# Nanobody variants against a HicA family toxin

The target is a type II toxin-antitoxin system HicA family toxin.

Target sequence: MPKLPRANALKHIAAFNRAGLVENHIEGSHHILVKSGSQIHLSIPVHSGKDLGIGLLRRLIEKAGMTHEEYCMYFSKKR

Starting nanobody, numbered sequentially along the chain: QLQLVESGGGLVQPGGSLRLSCAASGFTFSSYDMAWVRQPHGKGLEYIATIFLDDGSTWYSDSVKGRFTISRDNAKNTLYLQMNSLKPEDTAMYYCARLRYGGSPISIEYKGQGTQVTVSS

Backbone model:
Amino acid sequence: MPKLPRANALKHIAAFNRAGLVENHIEGSHHILVKSGSQIHLSIPVHSGKDLGIGLLRRLIEKAGMTHEEYCMYFSKKR
Amino acid sequence: QLQLVESGGGLVQPGGSLRLSCAASGFTFSSYDMAWVRQPHGKGLEYIATIFLDDGSTWYSDSVKGRFTISRDNAKNTLYLQMNSLKPEDTAMYYCARLRYGGSPISIEYKGQGTQVTVSS
Repeated sequence: MPKLPRANALKHIAAFNRAGLVENHIEGSHHILVKSGSQIHLSIPVHSGKDLGIGLLRRLIEKAGMTHEEYCMYFSKKR
Repeated sequence: QLQLVESGGGLVQPGGSLRLSCAASGFTFSSYDMAWVRQPHGKGLEYIATIFLDDGSTWYSDSVKGRFTISRDNAKNTLYLQMNSLKPEDTAMYYCARLRYGGSPISIEYKGQGTQVTVSS
């Protein structure tokens, strides 16, 4: 299993966007991402100056239906 | 028609190096994300390196990071894999893969016939 990247939530949101999840709306500090044609909703807390927790990231990736390897590929892309 | 032809495999001692090439034809090479994948005997396919269209970003599996380098030459329609510090566990059939147009989901659309790499003393 590949190591998951340590990064702020906005970088992780960009990776989820590349994977086909788009921002539906924001509730407080949480960005709510959805995938077209599915019931998948990811709630991603965005806190300035903090990396997203690895435990939470792992659960988000699983909920999105991706392997850790696939996620790391999306994270490595610039666009 | 559409072809991906891998070459450069062979038998090498541990610690050695090999450079794999993949000649692409029958499609607009520069329009696709590309990957090297490998299959050890009796096991499933494993992604080892990808190269993406956006500024040539790359990803490497943890098992090869720091030892292997993926690159492409769009003028020659050729994908490369430089493999250094080879280990017996790198022994596998290596395939050049064209990934899905548009980049999402990441998946193999087409794979070549492969080139065998054997690392043994």

All structures and binding outcomes here are computational predictions, and none has been measured.

## Variant 1

Q: What follows from mutating the binder's phenylalanine 52 to aspartate, threonine 58 to tyrosine and tryptophan 59 to phenylalanine?

A: Binding is predicted to weaken greatly, so the start remains the incumbent. There, Phe52 rests against target Met73 and Lys77, Trp59 covers Glu69, Cys72, Met73 and Ser76, and Thr58 grazes Ser76. The variant cannot be placed confidently, perhaps because Met73 loses aromatic cover.

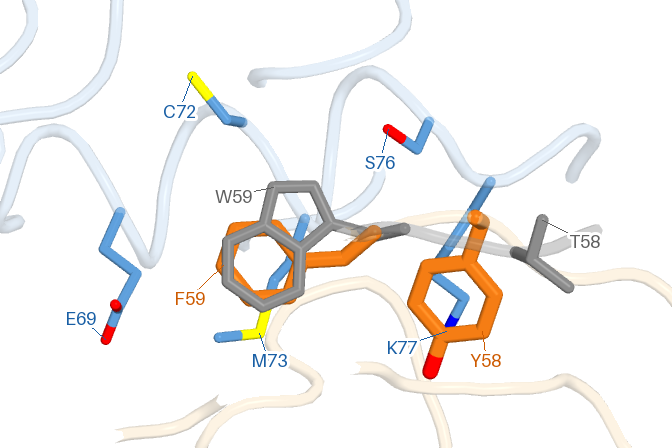
Binder Phe59 and Tyr58 overlaid near target Glu69, Met73 and Ser76, with old side chains gray, new ones orange and target residues blue. Throughout, dashed lines are the polar contacts of just the one model drawn; the text counts only contacts that most of the models share.

## Variant 2

Q: What about leucine 53 to tyrosine, serine 104 to glycine and proline 105 to arginine?

A: These mutations are predicted to strengthen binding, and all carry forward. Pro105 only brushes target Tyr74, whereas Arg105 hydrogen-bonds to it through the binder backbone and forms a salt bridge with target Glu70. Gly104 replaces serine's glancing contacts with a backbone-to-backbone hydrogen bond to target Ala19. Position 53 has no steady contact either way. Elsewhere, binder Asp54 trades hydrogen bonds for a salt bridge with target Arg79. Charge pairing and a freer loop may both contribute.

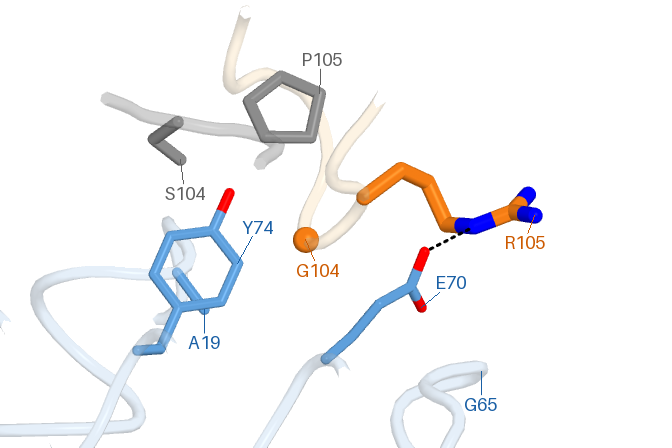
Binder Gly104 and Arg105, with the old residues overlaid, near target Ala19, Glu70 and Tyr74.

## Variant 3

Q: How does the binder fare with aspartate 54 to valine, serine 57 to tyrosine and isoleucine 106 to tryptophan?

A: It is expected to be a much weaker binder than the incumbent, with no reliable pose. Valine cannot keep the salt bridge to target Arg79. Large rings may also disrupt Ser57's hydrogen bond to the target's Ser76 backbone and Ile106's fit against target Glu70, Met73 and Tyr74.

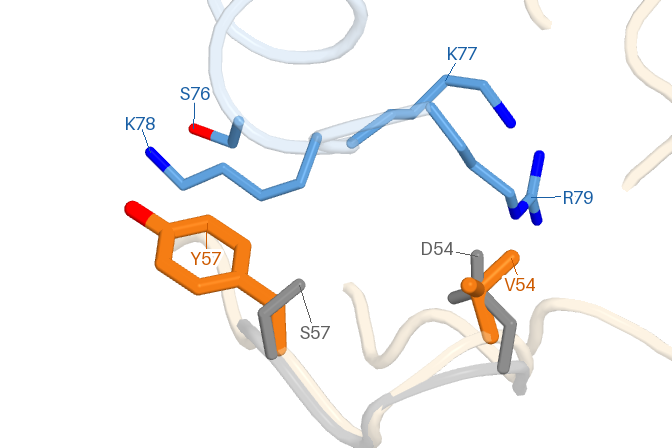
Binder Tyr57 and Val54 overlaid near target Ser76 through Arg79.

## Variant 4

Q: What is the effect of aspartate 33 to glutamine with isoleucine 106 to lysine?

A: The pair is predicted to be strongly deleterious, leaving the binding mode unresolved. Glutamine lacks the charge that pairs Asp33 with target Lys77, while lysine brings a probably unwelcome charge to the hydrophobic contact with target Met73 and Tyr74.

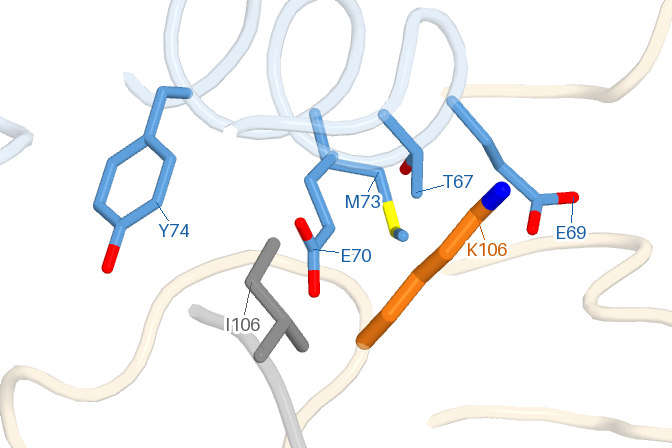
Binder Lys106 overlaid near target Glu70, Met73 and Tyr74.

## Variant 5

Q: What happens with phenylalanine 52 to leucine and glycine 104 to tyrosine?

A: Much weaker binding is predicted, without a dependable complex. Leucine removes the ring lying against target Ser76 and Lys77, and tyrosine may crowd the close backbone approach to target Ala19.

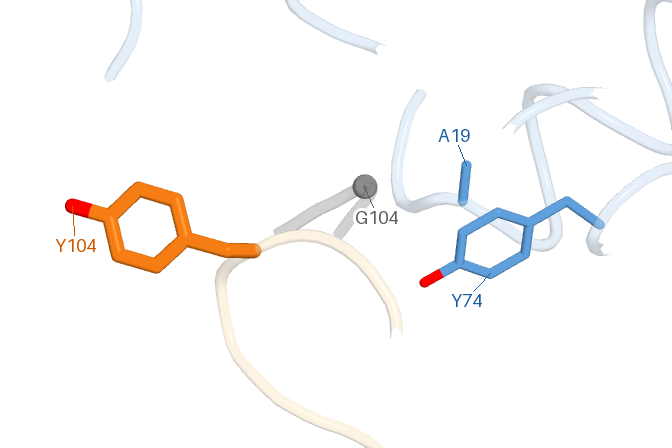
Binder Tyr104 overlaid near target Ala19 and Tyr74.

## Variant 6

Q: How do tyrosine 53 to arginine and aspartate 54 to serine affect binding?

A: They are predicted to weaken it sharply, and the placement becomes uncertain. Tyr53 has no steady partner, but Asp54 pairs with target Arg79. Both mutations make the loop more positive, which plausibly suits the target's basic tail poorly.

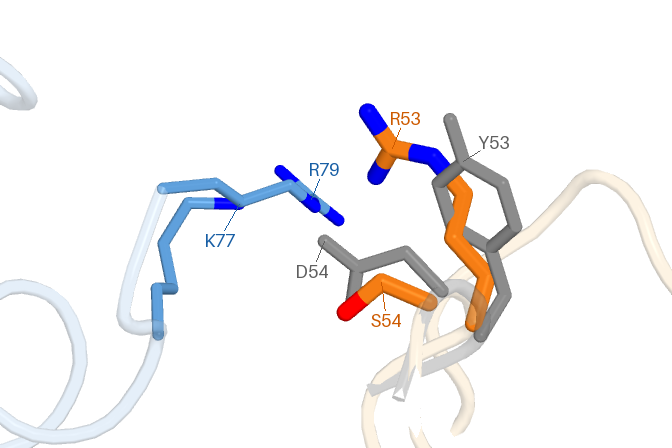
Binder Ser54 and Arg53 overlaid near target Lys77 and Arg79.

## Variant 7

Q: What about tryptophan 59 to phenylalanine with arginine 105 to histidine?

A: This is expected to be a far weaker binder, lacking a convincing pose. The smaller ring probably covers less of target Glu69, Cys72 and Met73. Histidine, shorter than arginine and mostly uncharged, is unlikely to preserve the salt bridge to target Glu70.

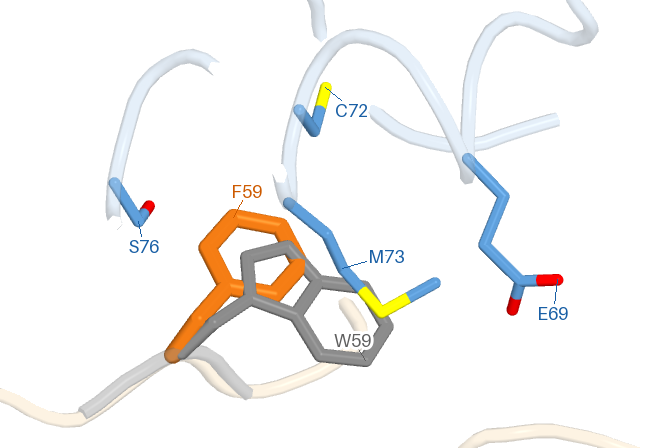
Binder Phe59 overlaid near target Glu69, Cys72 and Met73.

## Variant 8

Q: What results from phenylalanine 52 to tyrosine and isoleucine 106 to glycine?

A: The combination is predicted to be highly deleterious, and no trustworthy complex emerges. Glycine deletes the side chain seated against target Glu70, Met73 and Tyr74. Tyrosine adds a hydroxyl near target Ser76 and Lys77, with an effect that cannot be separated out.

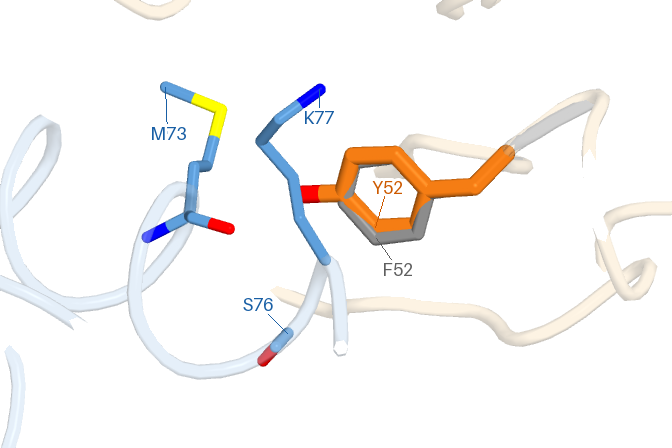
Binder Tyr52 overlaid near target Met73, Ser76 and Lys77.

## Variant 9

Q: How does phenylalanine 52 to leucine fare alongside aspartate 54 to tyrosine?

A: Predicted binding weakens greatly, with no settled pose. The binder gives up both its flat ring against target Ser76 and Lys77 and its negative charge beside target Arg79. Either loss could be responsible.

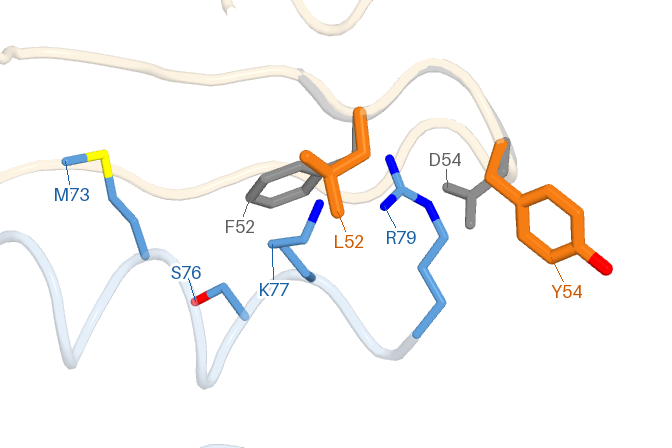
Binder Leu52 and Tyr54 overlaid near target Ser76, Lys77 and Arg79.

## Variant 10

Q: And phenylalanine 52 to tyrosine with arginine 105 to alanine?

A: A much weaker binder is expected, and its position is unresolved. Alanine cannot form the salt bridge with target Glu70, a plausible cause, although the hydroxyl on binder Tyr52 may also matter.

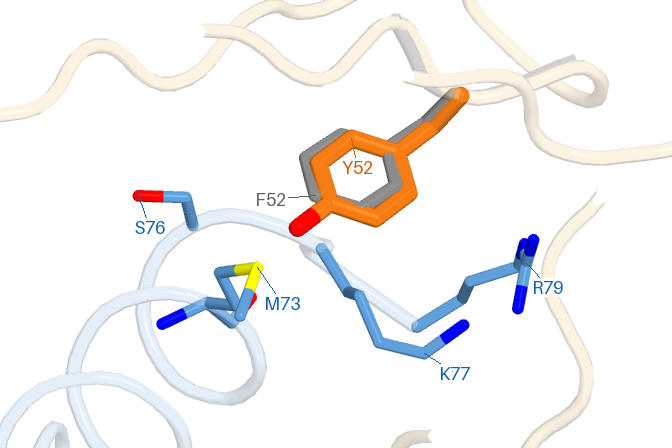
Binder Tyr52 overlaid near target Met73, Ser76, Lys77 and Arg79.

## Variant 11

Q: What do aspartate 33 to tyrosine and serine 57 to aspartate do?

A: Together they are predicted to be strongly deleterious, yielding no reliable structure of the complex. Tyrosine removes a charge partner for target Lys77. Aspartate, unlike serine, has no hydroxyl to donate a hydrogen bond, which may cost the link to the target's Ser76 backbone.

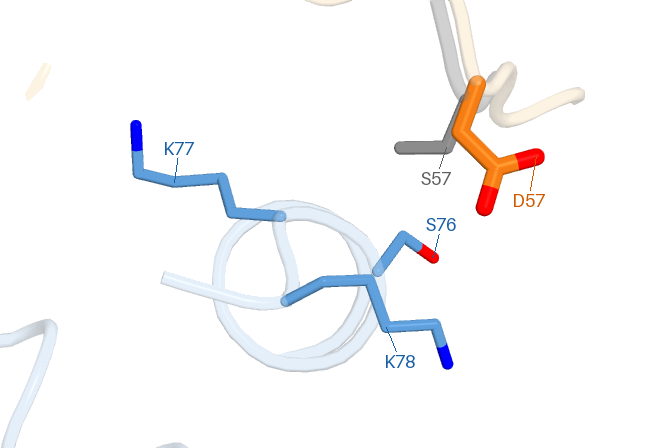
Binder Asp57 overlaid near target Ser76, Lys77 and Lys78.

## Variant 12

Q: What happens with tyrosine 101 to threonine and glycine 104 to alanine?

A: Binding is predicted to strengthen greatly, making this the incumbent. Thr101 still touches target Tyr74 but no longer Lys77, and Ala104 keeps the backbone bond to target Ala19. Target Lys77 switches its salt bridge from binder Asp33 to Asp54. Binder Thr50 now meets target Met73, and binder Asp55 hydrogen-bonds to the target's Lys78 backbone. The smaller threonine may let the interface resettle while alanine steadies the loop, but neither is tested alone.

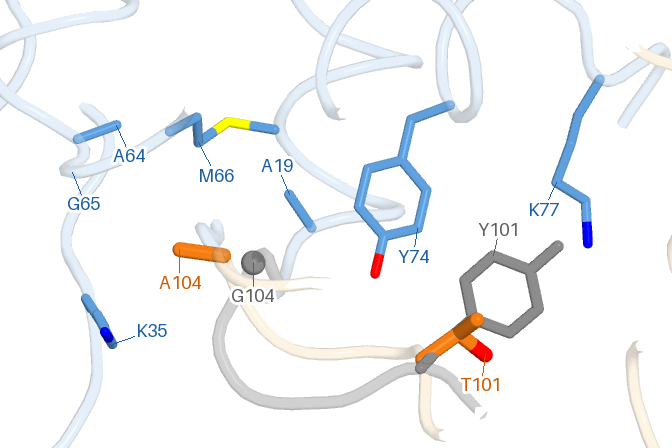
Binder Ala104 and Thr101 near target Ala19, Met66, Tyr74 and Lys77.

## Variant 13

Q: What follows from threonine 50 to lysine, serine 57 to tyrosine and alanine 104 to tyrosine?

A: This is expected to be a much weaker binder than the incumbent, and it cannot be placed reliably. Each side chain grows at an existing contact: position 50 at target Met73, 57 at Lys77 and Lys78, and 104 at Ala19. Crowding is a reasonable inference.

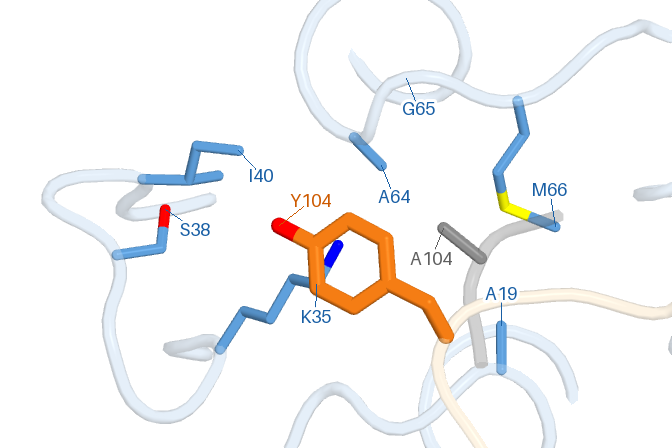
Binder Tyr104 overlaid near target Ala19, Lys35 and Met66.

## Variant 14

Q: What about serine 57 to glycine, glycine 102 to phenylalanine and glycine 103 to serine?

A: The set is predicted to be severely deleterious, with an uncertain pose. Losing Ser57 probably sacrifices its hydrogen bond to the target's Lys78 backbone. Both original glycines make backbone hydrogen bonds to target Tyr74, in a loop shape that side chains may disturb.

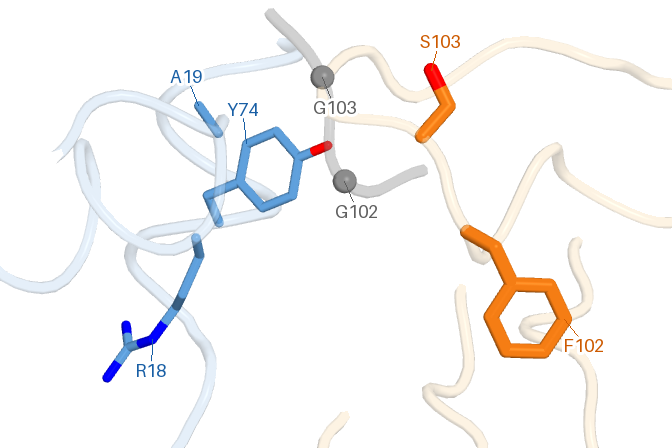
Binder Phe102 and Ser103 overlaid near target Arg18, Ala19 and Tyr74.

## Variant 15

Q: How do aspartate 55 to threonine and arginine 105 to asparagine affect binding?

A: They are predicted to weaken it greatly, leaving no dependable pose. Threonine may disrupt Asp55's hydrogen bonds to the target backbone at Lys78 and Arg79, and neutral asparagine cannot form a salt bridge with target Glu70.

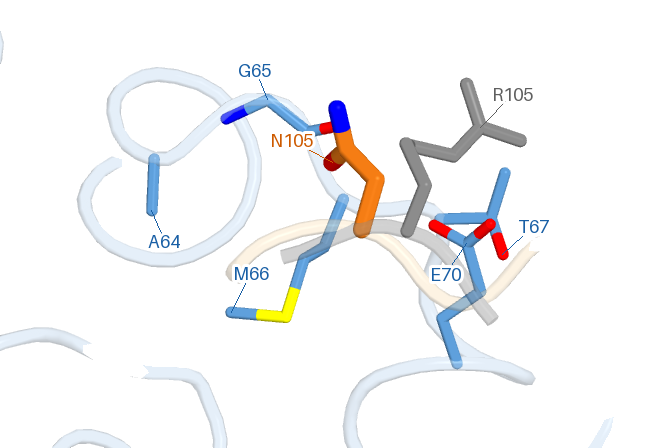
Binder Asn105 near target Met66, Thr67 and Glu70.

## Variant 16

Q: What results from threonine 50 to valine, serine 57 to threonine and glycine 102 to tyrosine?

A: A weaker binder is expected, so the incumbent stays. Val50 preserves contact with target Met73. Thr57 lies against target Ser76 and Lys77 but lacks serine's bond to Lys78, while Tyr102 loses the backbone bond to target Tyr74. Binder Ala104 exchanges its bond to target Ala19 for contact with Met66. The lost hydrogen bonds may outweigh a new salt bridge between binder Asp55 and target Lys77.

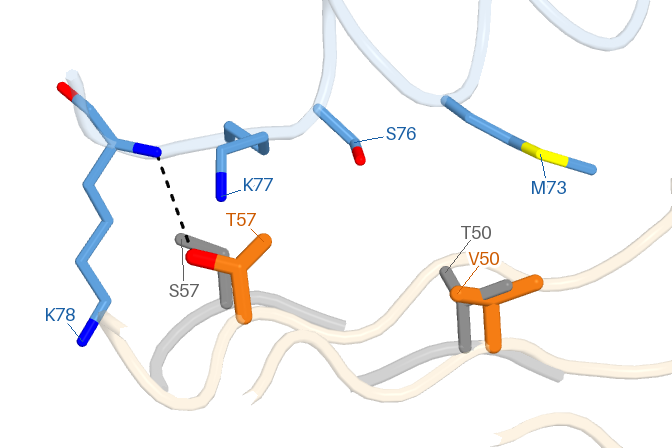
Binder Thr57 and Val50 near target Met73, Ser76, Lys77 and Lys78.

## What the predictions favor

Variant 12 is the overall best and is expected to be a far stronger binder than the start. It carries Tyr53, Thr101, Ala104 and Arg105.

Final sequence: QLQLVESGGGLVQPGGSLRLSCAASGFTFSSYDMAWVRQPHGKGLEYIATIFYDDGSTWYSDSVKGRFTISRDNAKNTLYLQMNSLKPEDTAMYYCARLRTGGARISIEYKGQGTQVTVSS

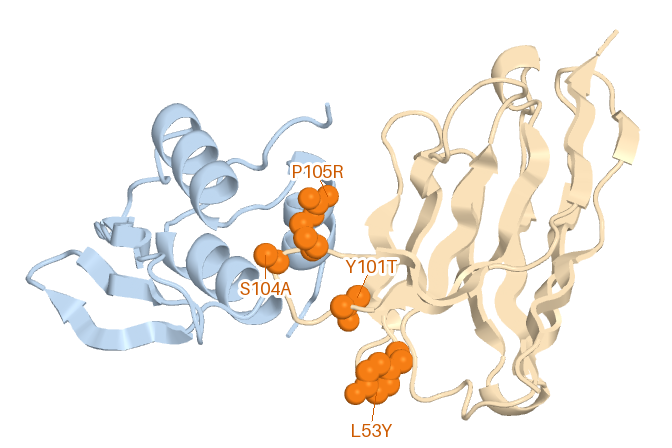
The whole final complex, with the target pale blue, the binder pale orange and side chains that differ from the start as orange spheres.

Because the mutations come in groups, individual preferences are inferences. The predictions favor hydrophobic cover around target Met73, supplied by aromatic Tyr47, Phe52 and Trp59 and branched Ile106. They also favor complementary charges, with binder Arg105 facing target Glu70 and binder Asp54 facing target Lys77. Polar Asp55 and Ser57 on the binder hold the backbone of the target's tail, while small residues at binder positions 101 to 104 fit against target Tyr74 and Ala19.

The predictions disfavor bulk at binder positions 57, 102 and 104, loss of charge at 54 or 105, and the tested replacements of Phe52, Trp59 and Ile106.